Reshaping a nanobody against an F420-dependent oxidoreductase

The target, a PPOX class F420-dependent oxidoreductase from Nitrososphaerota (possibly one domain of it): MNLNLFNKILDSKTINLTTYRKSGDAVHTPVWVVTDGTLGYVSTSKSAGKVKRIKNNHNAIIAPCTNSGKITGGKIEIKAEVMELSHTDYKIIDKKFKTKYNLLYIIMKFFRQTGSYGKSEIIMLKEK

The starting binder, a nanobody numbered sequentially along its chain: QVQLQESGGGLVQAGGSLRLSCAASGRTSSLDIMGWFRQAPGKEREFVAAVRLSGGSTYYADSVKGRFTISRDNAKNTVFLQMNSLKPEDTAVYYCAGFTVRFVGDVLDEVTYWGKGTQVTVSS

Predicted complex (target, then binder):
Amino acid sequence: MNLNLFNKILDSKTINLTTYRKSGDAVHTPVWVVTDGTLGYVSTSKSAGKVKRIKNNHNAIIAPCTNSGKITGGKIEIKAEVMELSHTDYKIIDKKFKTKYNLLYIIMKFFRQTGSYGKSEIIMLKEK
Amino acid sequence: QVQLQESGGGLVQAGGSLRLSCAASGRTSSLDIMGWFRQAPGKEREFVAAVRLSGGSTYYADSVKGRFTISRDNAKNTVFLQMNSLKPEDTAVYYCAGFTVRFVGDVLDEVTYWGKGTQVTVSS
């Protein structure tokens, strides 16, 4: 199987998503990610910071990382966009998260009950 | 640093009921969620039910909804699984599980504790 670095990173359990403030300062955030084979999708329930940063600057870096954010492999520059999804698109992405993270996804949803269900932001990750 | 002890397993006829208990000891203040899993012969361990120790919210596998009820002792570190309308398909070793949950950004970093398991056998 000849997977490129982008797809290899998206198969990781946790990735470091680097986004930029207007000042140019980098902000590193560990995130969970799923893929449809072409694009990456990150679900965030309340991170106004990364959503705002991506709306202002679509340039980002991804790399595999530990759950604490420590990078464990090669980085790649990518484009990130904040998307609003239809109800159908959301269900497809949610199922991918359930498949990839199974028990951990159940725990995550269970622990983060407050208001999160209807208002997720999806960040789409694309190769440059 | 957390020990989990199940009790209440046994042999029961189909249609009957059993109540499982799980007592947690040790550094139990770190636990956020307790729950039950089961493993039937030749099958993978599967989720049954869980309860959030803060607030008491519950979650159930589809195969047990309406038949099983998870609850907790408010004094603290014991959870119960009331199993009604038991079927032969419910025959399994039932494991108590405890989870310490931390979020780092949008990801979950968790520690899982398992009990030794208790056998439930449902005869037809």

The site on the target includes a largely hydrophobic helical stretch from Leu103 to Arg112. With it come Pro30, Val31 and Thr44 on strands, Trp32, Asn67 and Ser68 in loops, and the helical Lys50. All structures and outcomes here come from computation, with nothing measured at the bench. Each step makes one or two swaps in the reference, meaning the best design so far.

We begin with R52W in CDR2. The starting binder has no reliable pose, so its Arg52 has no known partner. The predicted outcome for engagement of the target is essentially no change. Trp52 lies against the target's Phe111, but that aromatic pairing apparently adds too little, and the swap is dropped.

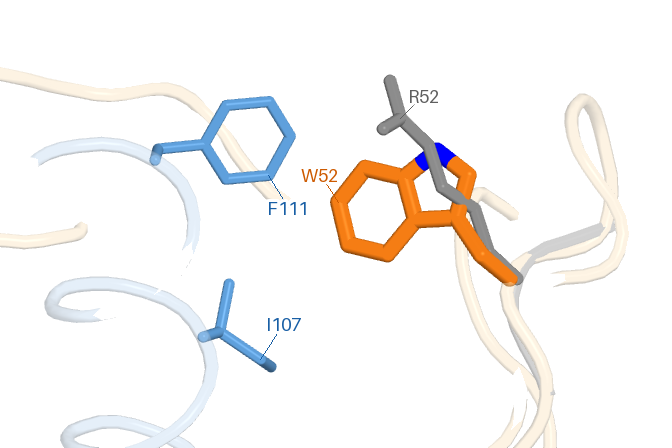
R52W near the target's Ile107 and Phe111, with the old binder overlaid on the new pose, the old side chain gray, the new one orange and target residues blue. Only one of the repeated predictions is pictured each time, with dashes for its possible hydrogen bonds; the text follows the consensus of the predictions, so the two can differ.

Next is I33M in CDR1, where the old contacts are likewise unknown. The variant is predicted to be about as able to bind as the reference. The flexible Met33 meets the target's Ile107, Phe110 and Phe111, a reasonable hydrophobic match that earns no advantage.

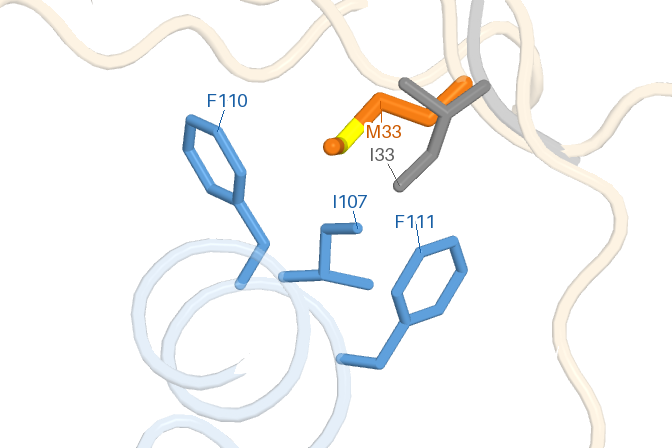
I33M beside the target's Ile107, Phe110 and Phe111.

D32A removes a negative charge from CDR1, again at a residue with no assignable contacts. Computed affinity seems much the same as the reference's. The binder still lacks a dependable pose, so there is little to interpret.

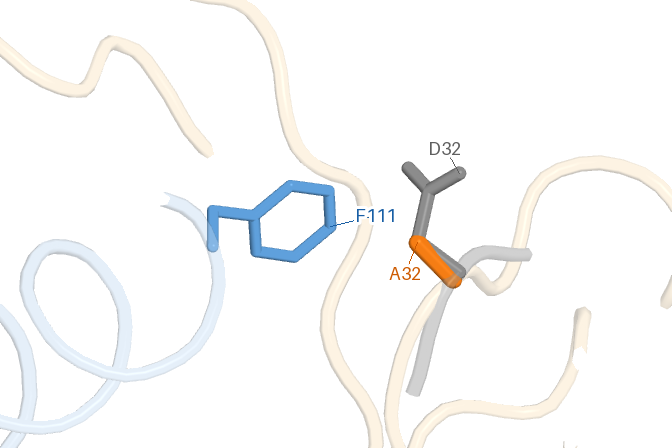
D32A with the target's Phe111.

G105W and D109Y together put aromatics into CDR3, replacing residues whose partners are uncertain. The pair is classed as neutral for predicted affinity. Trp105 rests on the target's Thr29 and Pro30, while Tyr109 touches Asn67 and hydrogen bonds to the target backbone at Asn67 and Ser68. Plausible contacts, then, need not bring a gain.

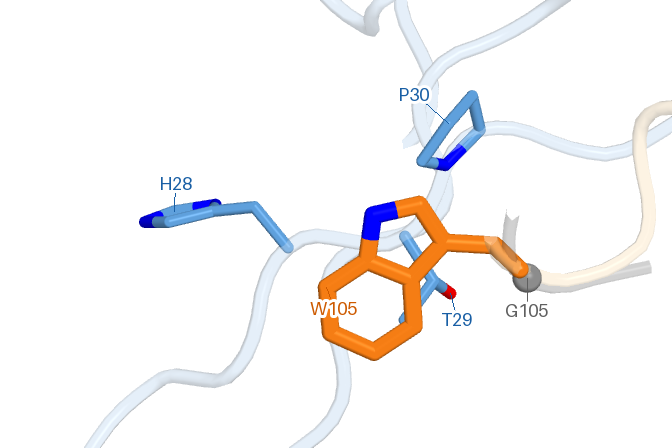
G105W near the target's His28, Thr29 and Pro30.

V51I in CDR2 and F103W in CDR3 enlarge two hydrophobic residues, neither yet placed against the target. The modelled binding call is unchanged. No trustworthy pose emerges, and the starting design remains the reference.

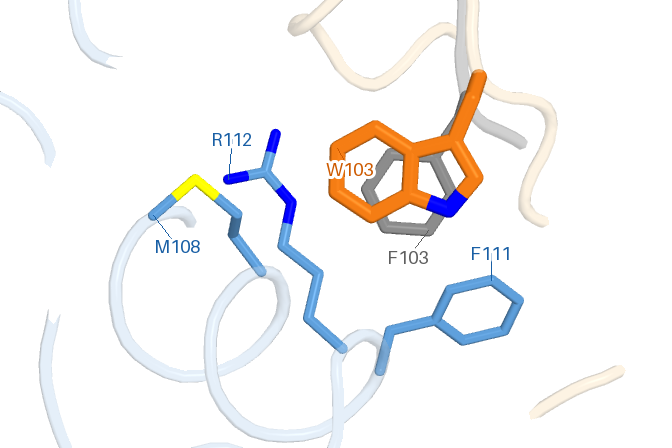
F103W with the target's Met108, Phe111 and Arg112.

The next step pairs A50P in CDR2 with E110L in CDR3, also without known old contacts. Judged against the reference, the predicted hold on the target is firmer. Pro50 sits against the target's Phe110, and the binder's Leu110 nestles among the target's Leu103, Leu104 and Ile107. Leucine probably suits that greasy surface better than a charged glutamate, and proline may stiffen CDR2, but neither swap can be credited alone. Both go into the new reference.

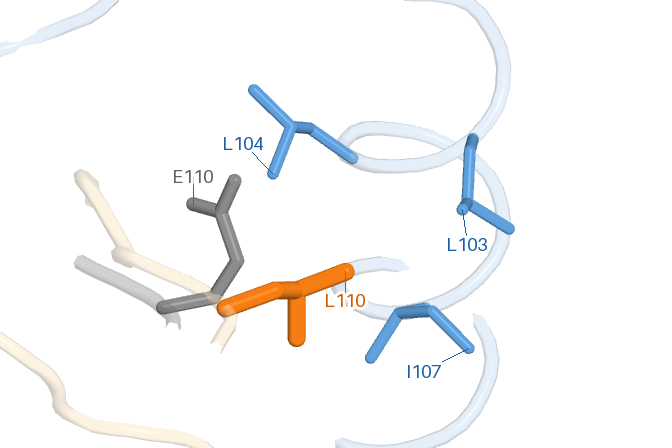
E110L beside the target's Leu103, Leu104 and Ile107.

V101F enlarges a CDR3 valine that contacts the target's Phe111. The expected outcome for engagement is a loss. The model no longer places the binder with confidence, perhaps because a ring does not fit where the compact valine did. Val101 stays.

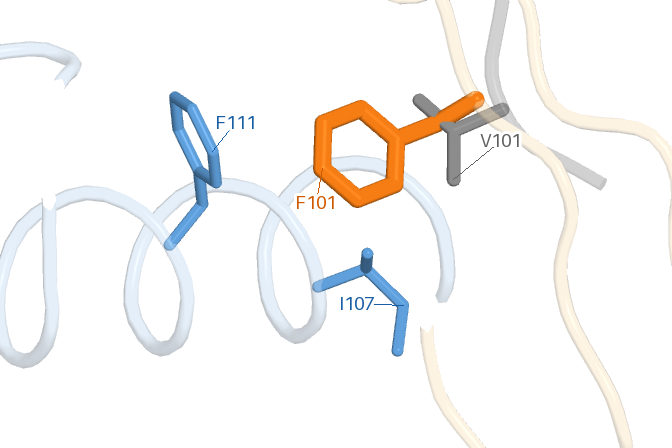
V101F near the target's Ile107 and Phe111.

Now V51M comes with V107W. The binder's Val51 only grazes the target's Phe110, whereas its Val107 touches the target's Thr14, Pro30, Val31, Trp32 and Asn67. This variant is predicted to be less able to bind. Met51 remains peripheral. Trp107 keeps Val31 and Trp32, reaches the target's Phe97, Tyr105 and Met108, and hydrogen bonds to the Ser43 backbone, but gives up its other partners. The bulky indole may displace the loop, though a cost from V51M cannot be excluded.

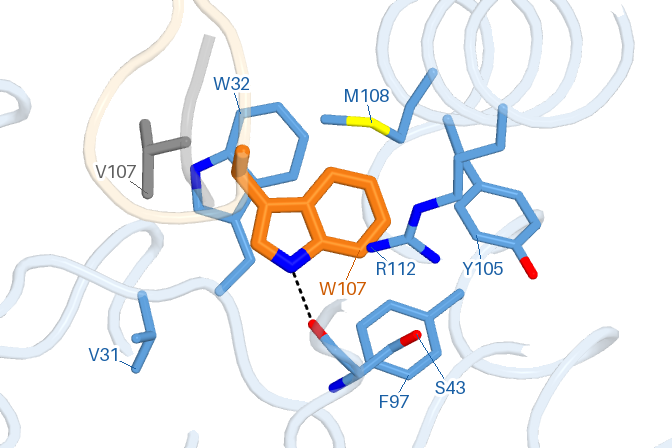
V107W among the target's Val31, Trp32, Ser43, Phe97, Tyr105, Met108 and Arg112.

F103T shrinks a CDR3 residue that leans on the target's Phe111. Modelled affinity appears about level with the reference's. Thr103 still touches Phe111, and the binder's Arg52 gains a hydrogen bond to that residue's backbone and contact with the target's Thr114. Meanwhile the binder's Ile33 loses the target's Ile107 and Phe111, and its Leu108 loses the target's Leu104. These shifts may simply cancel.

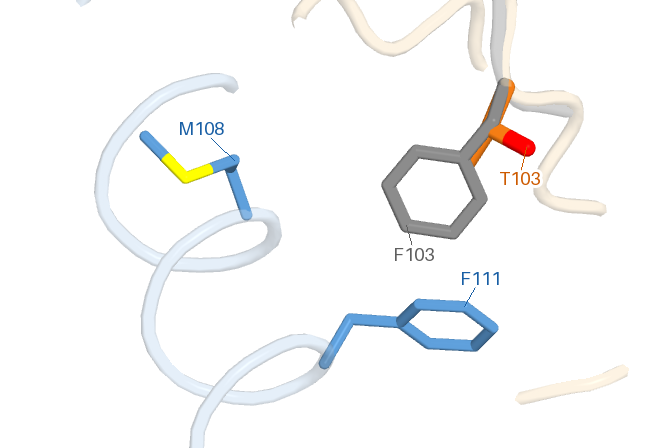
F103T with the target's Met108 and Phe111.

F103M replaces the same ring, resting on the target's Phe111, with a flexible chain. It falls in the neutral class for predicted affinity. Met103 keeps that contact, with the same gains and losses elsewhere as threonine. The ring seems dispensable, but neither swap is adopted.

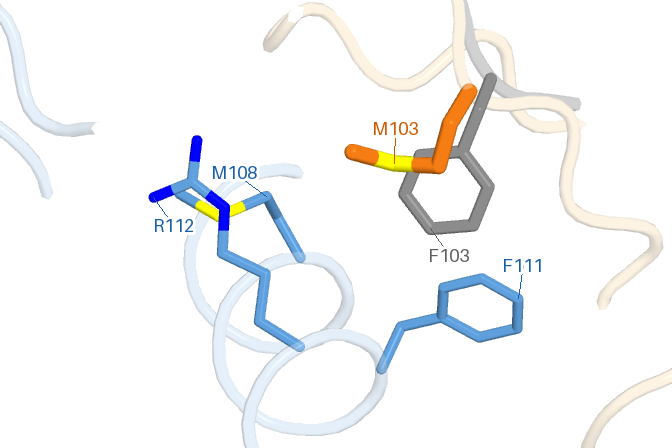
F103M near the target's Met108, Phe111 and Arg112.

V101Y returns to the binder valine that meets the target's Phe111. The computed call is weakened binding. Tyr101 still touches Phe111, but the binder's Arg52 loses a hydrogen bond to the backbone of the target's Thr114. With both aromatics faring worse, this position probably has limited room.

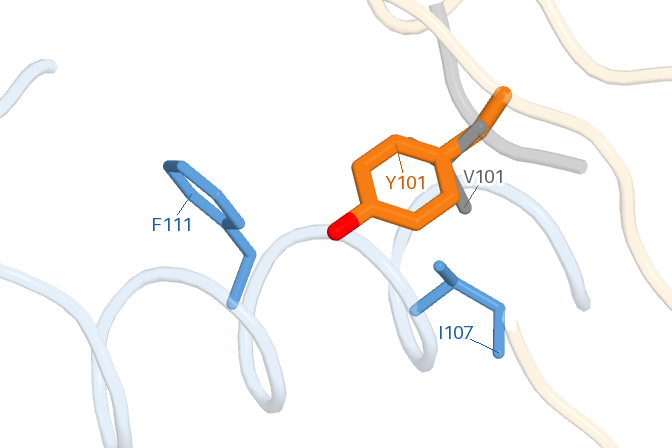
V101Y beside the target's Ile107 and Phe111.

D106G removes a CDR3 side chain that touches and hydrogen bonds to the target's Thr44 and forms a salt bridge with its Lys50. The predicted hold is looser. Gly106 makes a backbone-to-backbone hydrogen bond with the target's Pro30. The binder's Arg52 gains one to the target's Phe111 backbone, while its Ile33 loses the target's Ile107. Backbone bonds apparently cannot replace a well-paired carboxylate, and glycine may also slacken the loop. Asp106 stays.

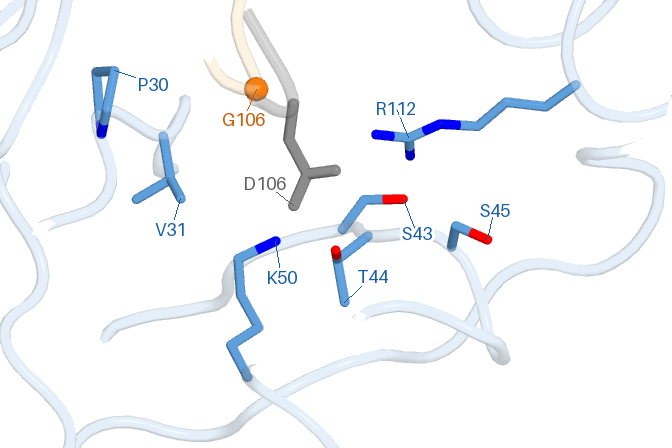
D106G among the target's Pro30, Val31, Ser43, Thr44, Ser45, Lys50 and Arg112.

V104N makes a CDR3 position polar where valine touches the target's Pro30 and Ser68. The modelled outcome for engagement is an improvement. Asn104 exchanges those contacts for a hydrogen bond to the backbone of the target's Asn67. An amide likely suits this polar loop better than a hydrocarbon does, and V104N joins the reference.

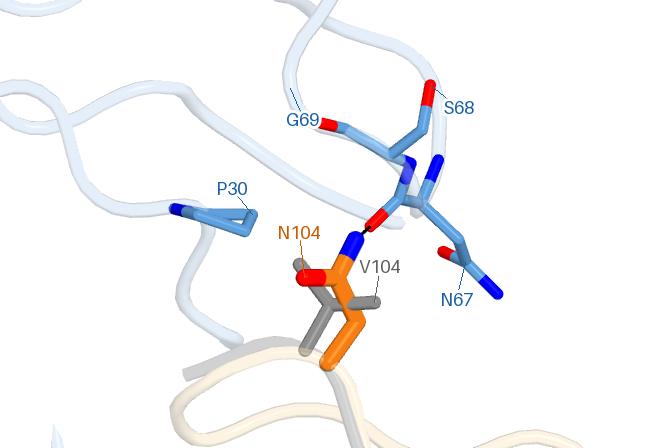
V104N near the target's Pro30, Asn67, Ser68 and Gly69.

D109H alters a CDR3 aspartate that touches and hydrogen bonds to the target's Asn67. The binder is expected to be less able to bind. His109 finds no lasting partner, suggesting that its ring cannot reproduce the carboxylate's fit to the asparagine amide. Asp109 is retained.

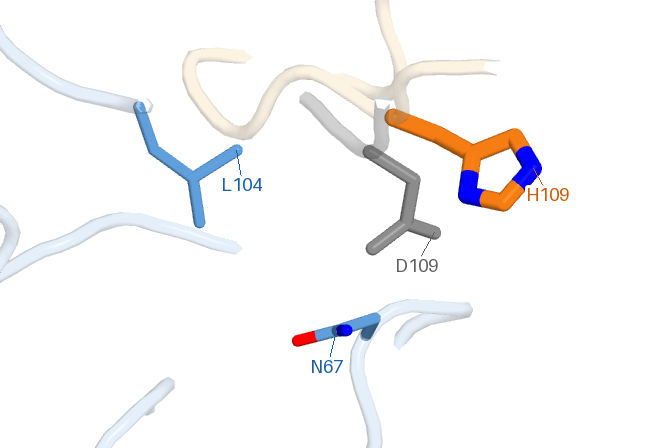
D109H with the target's Asn67 and Leu104.

G55S adds a small side chain at a CDR2 position with no persistent target contact. Predicted affinity looks about the same. Ser55 also stays clear of the target, which probably explains the indifference, and the reference stands.

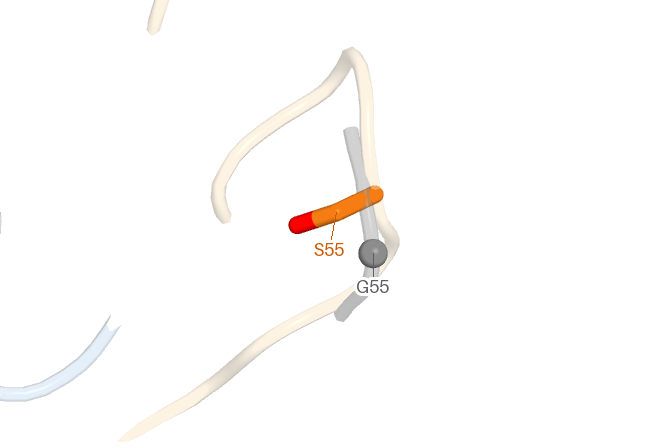
G55S, with no target residue close enough to draw.

I33M is now tried in the current reference, whose Ile33 contacts the target's Ile107, Phe110 and Phe111. The computed effect on affinity is classed as neutral. Met33 has the same partners, although the binder's Phe99 loses the target's Leu103. Either hydrophobic chain seems adequate, and isoleucine stays.

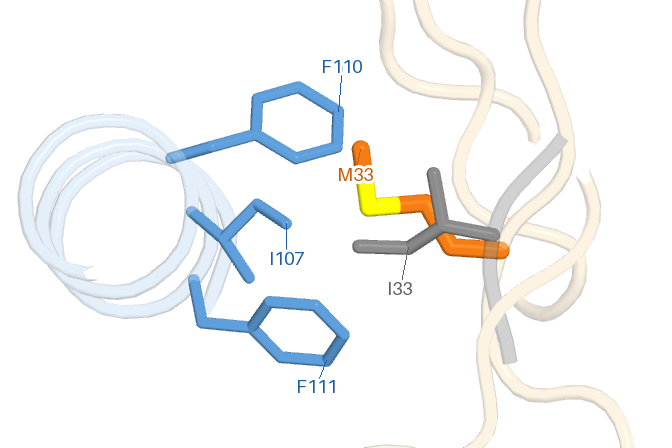
I33M in the current reference, beside the target's Ile107, Phe110 and Phe111.

F103R puts a positive charge where the binder's phenylalanine now touches the target's Met108 and Phe111. The predicted binding call is greatly improved, and this becomes the reference. Arg103 keeps both contacts, plausibly through its long hydrocarbon stem, yet sits near the target's like-charged Arg112. Elsewhere the binder's Phe47, Pro50 and Ser57 gain the target's Asn102, Leu103 and Phe110, respectively. Its Ile33, Phe99 and Leu110 lose the target's Phe111, Ile107 and Leu103, in that order. The binder may settle differently on the helix, but these contacts do not explain so large a gain. Threonine and methionine were tried before V104N, so the comparison with them is imperfect.

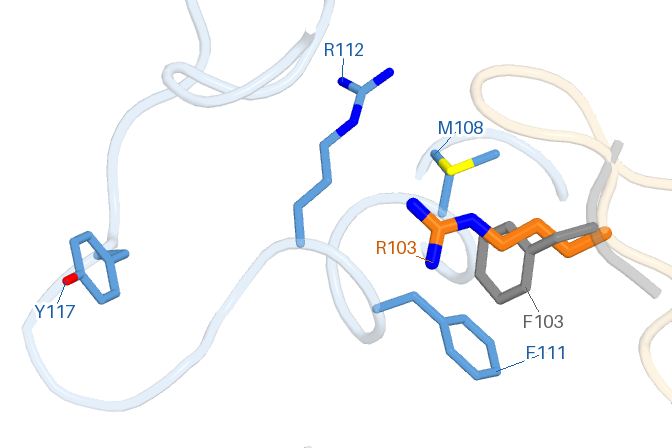
F103R near the target's Met108, Phe111, Arg112 and Tyr117.

The best design overall carries A50P, F103R, V104N and E110L. It has a confidently modelled interface and is predicted to bind far better than the start.

Its sequence: QVQLQESGGGLVQAGGSLRLSCAASGRTSSLDIMGWFRQAPGKEREFVAPVRLSGGSTYYADSVKGRFTISRDNAKNTVFLQMNSLKPEDTAVYYCAGFTVRRNGDVLDLVTYWGKGTQVTVSS

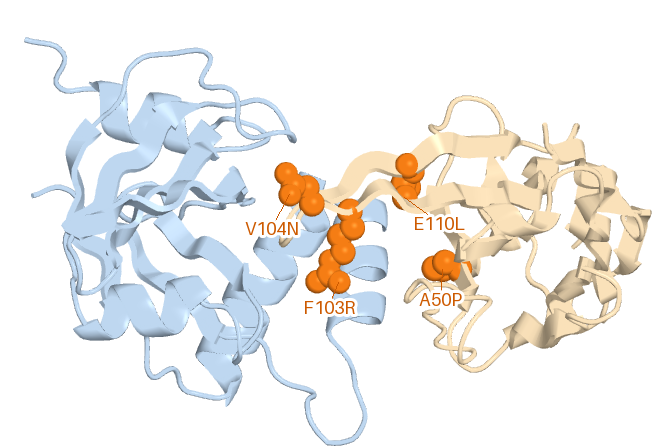
The final complex, with the target pale blue, the binder pale orange and side chains that differ from the start as orange spheres.

The predictions favor a binder that covers the target's helix with nonpolar surface. The binder's Ile33, Pro50, Val101, Leu108 and Leu110, with the aromatics Phe37, Phe47, Tyr59 and Phe99, cover the target's hydrophobic side chains from Leu103 to Phe111. Pro50 and Leu110 are supported as a pair. The binder's Arg52 adds packing and a hydrogen bond to the target's Phe110 backbone, and arginine is the favored residue at binder position 103, for uncertain reasons.

Beside the helix, the models favor precise polar partners. The binder's Asp106 pairs with the target's Thr44, Lys50 and, in the final model, Arg112. Its Asn104, Asp109 and Leu108 backbone hydrogen bond to the target's Asn67, while its compact Val107 fits against the target's Pro30, Val31 and Trp32. The predictions argue against aromatics at binder position 101, glycine at 106, histidine at 109 and, more tentatively, tryptophan at 107.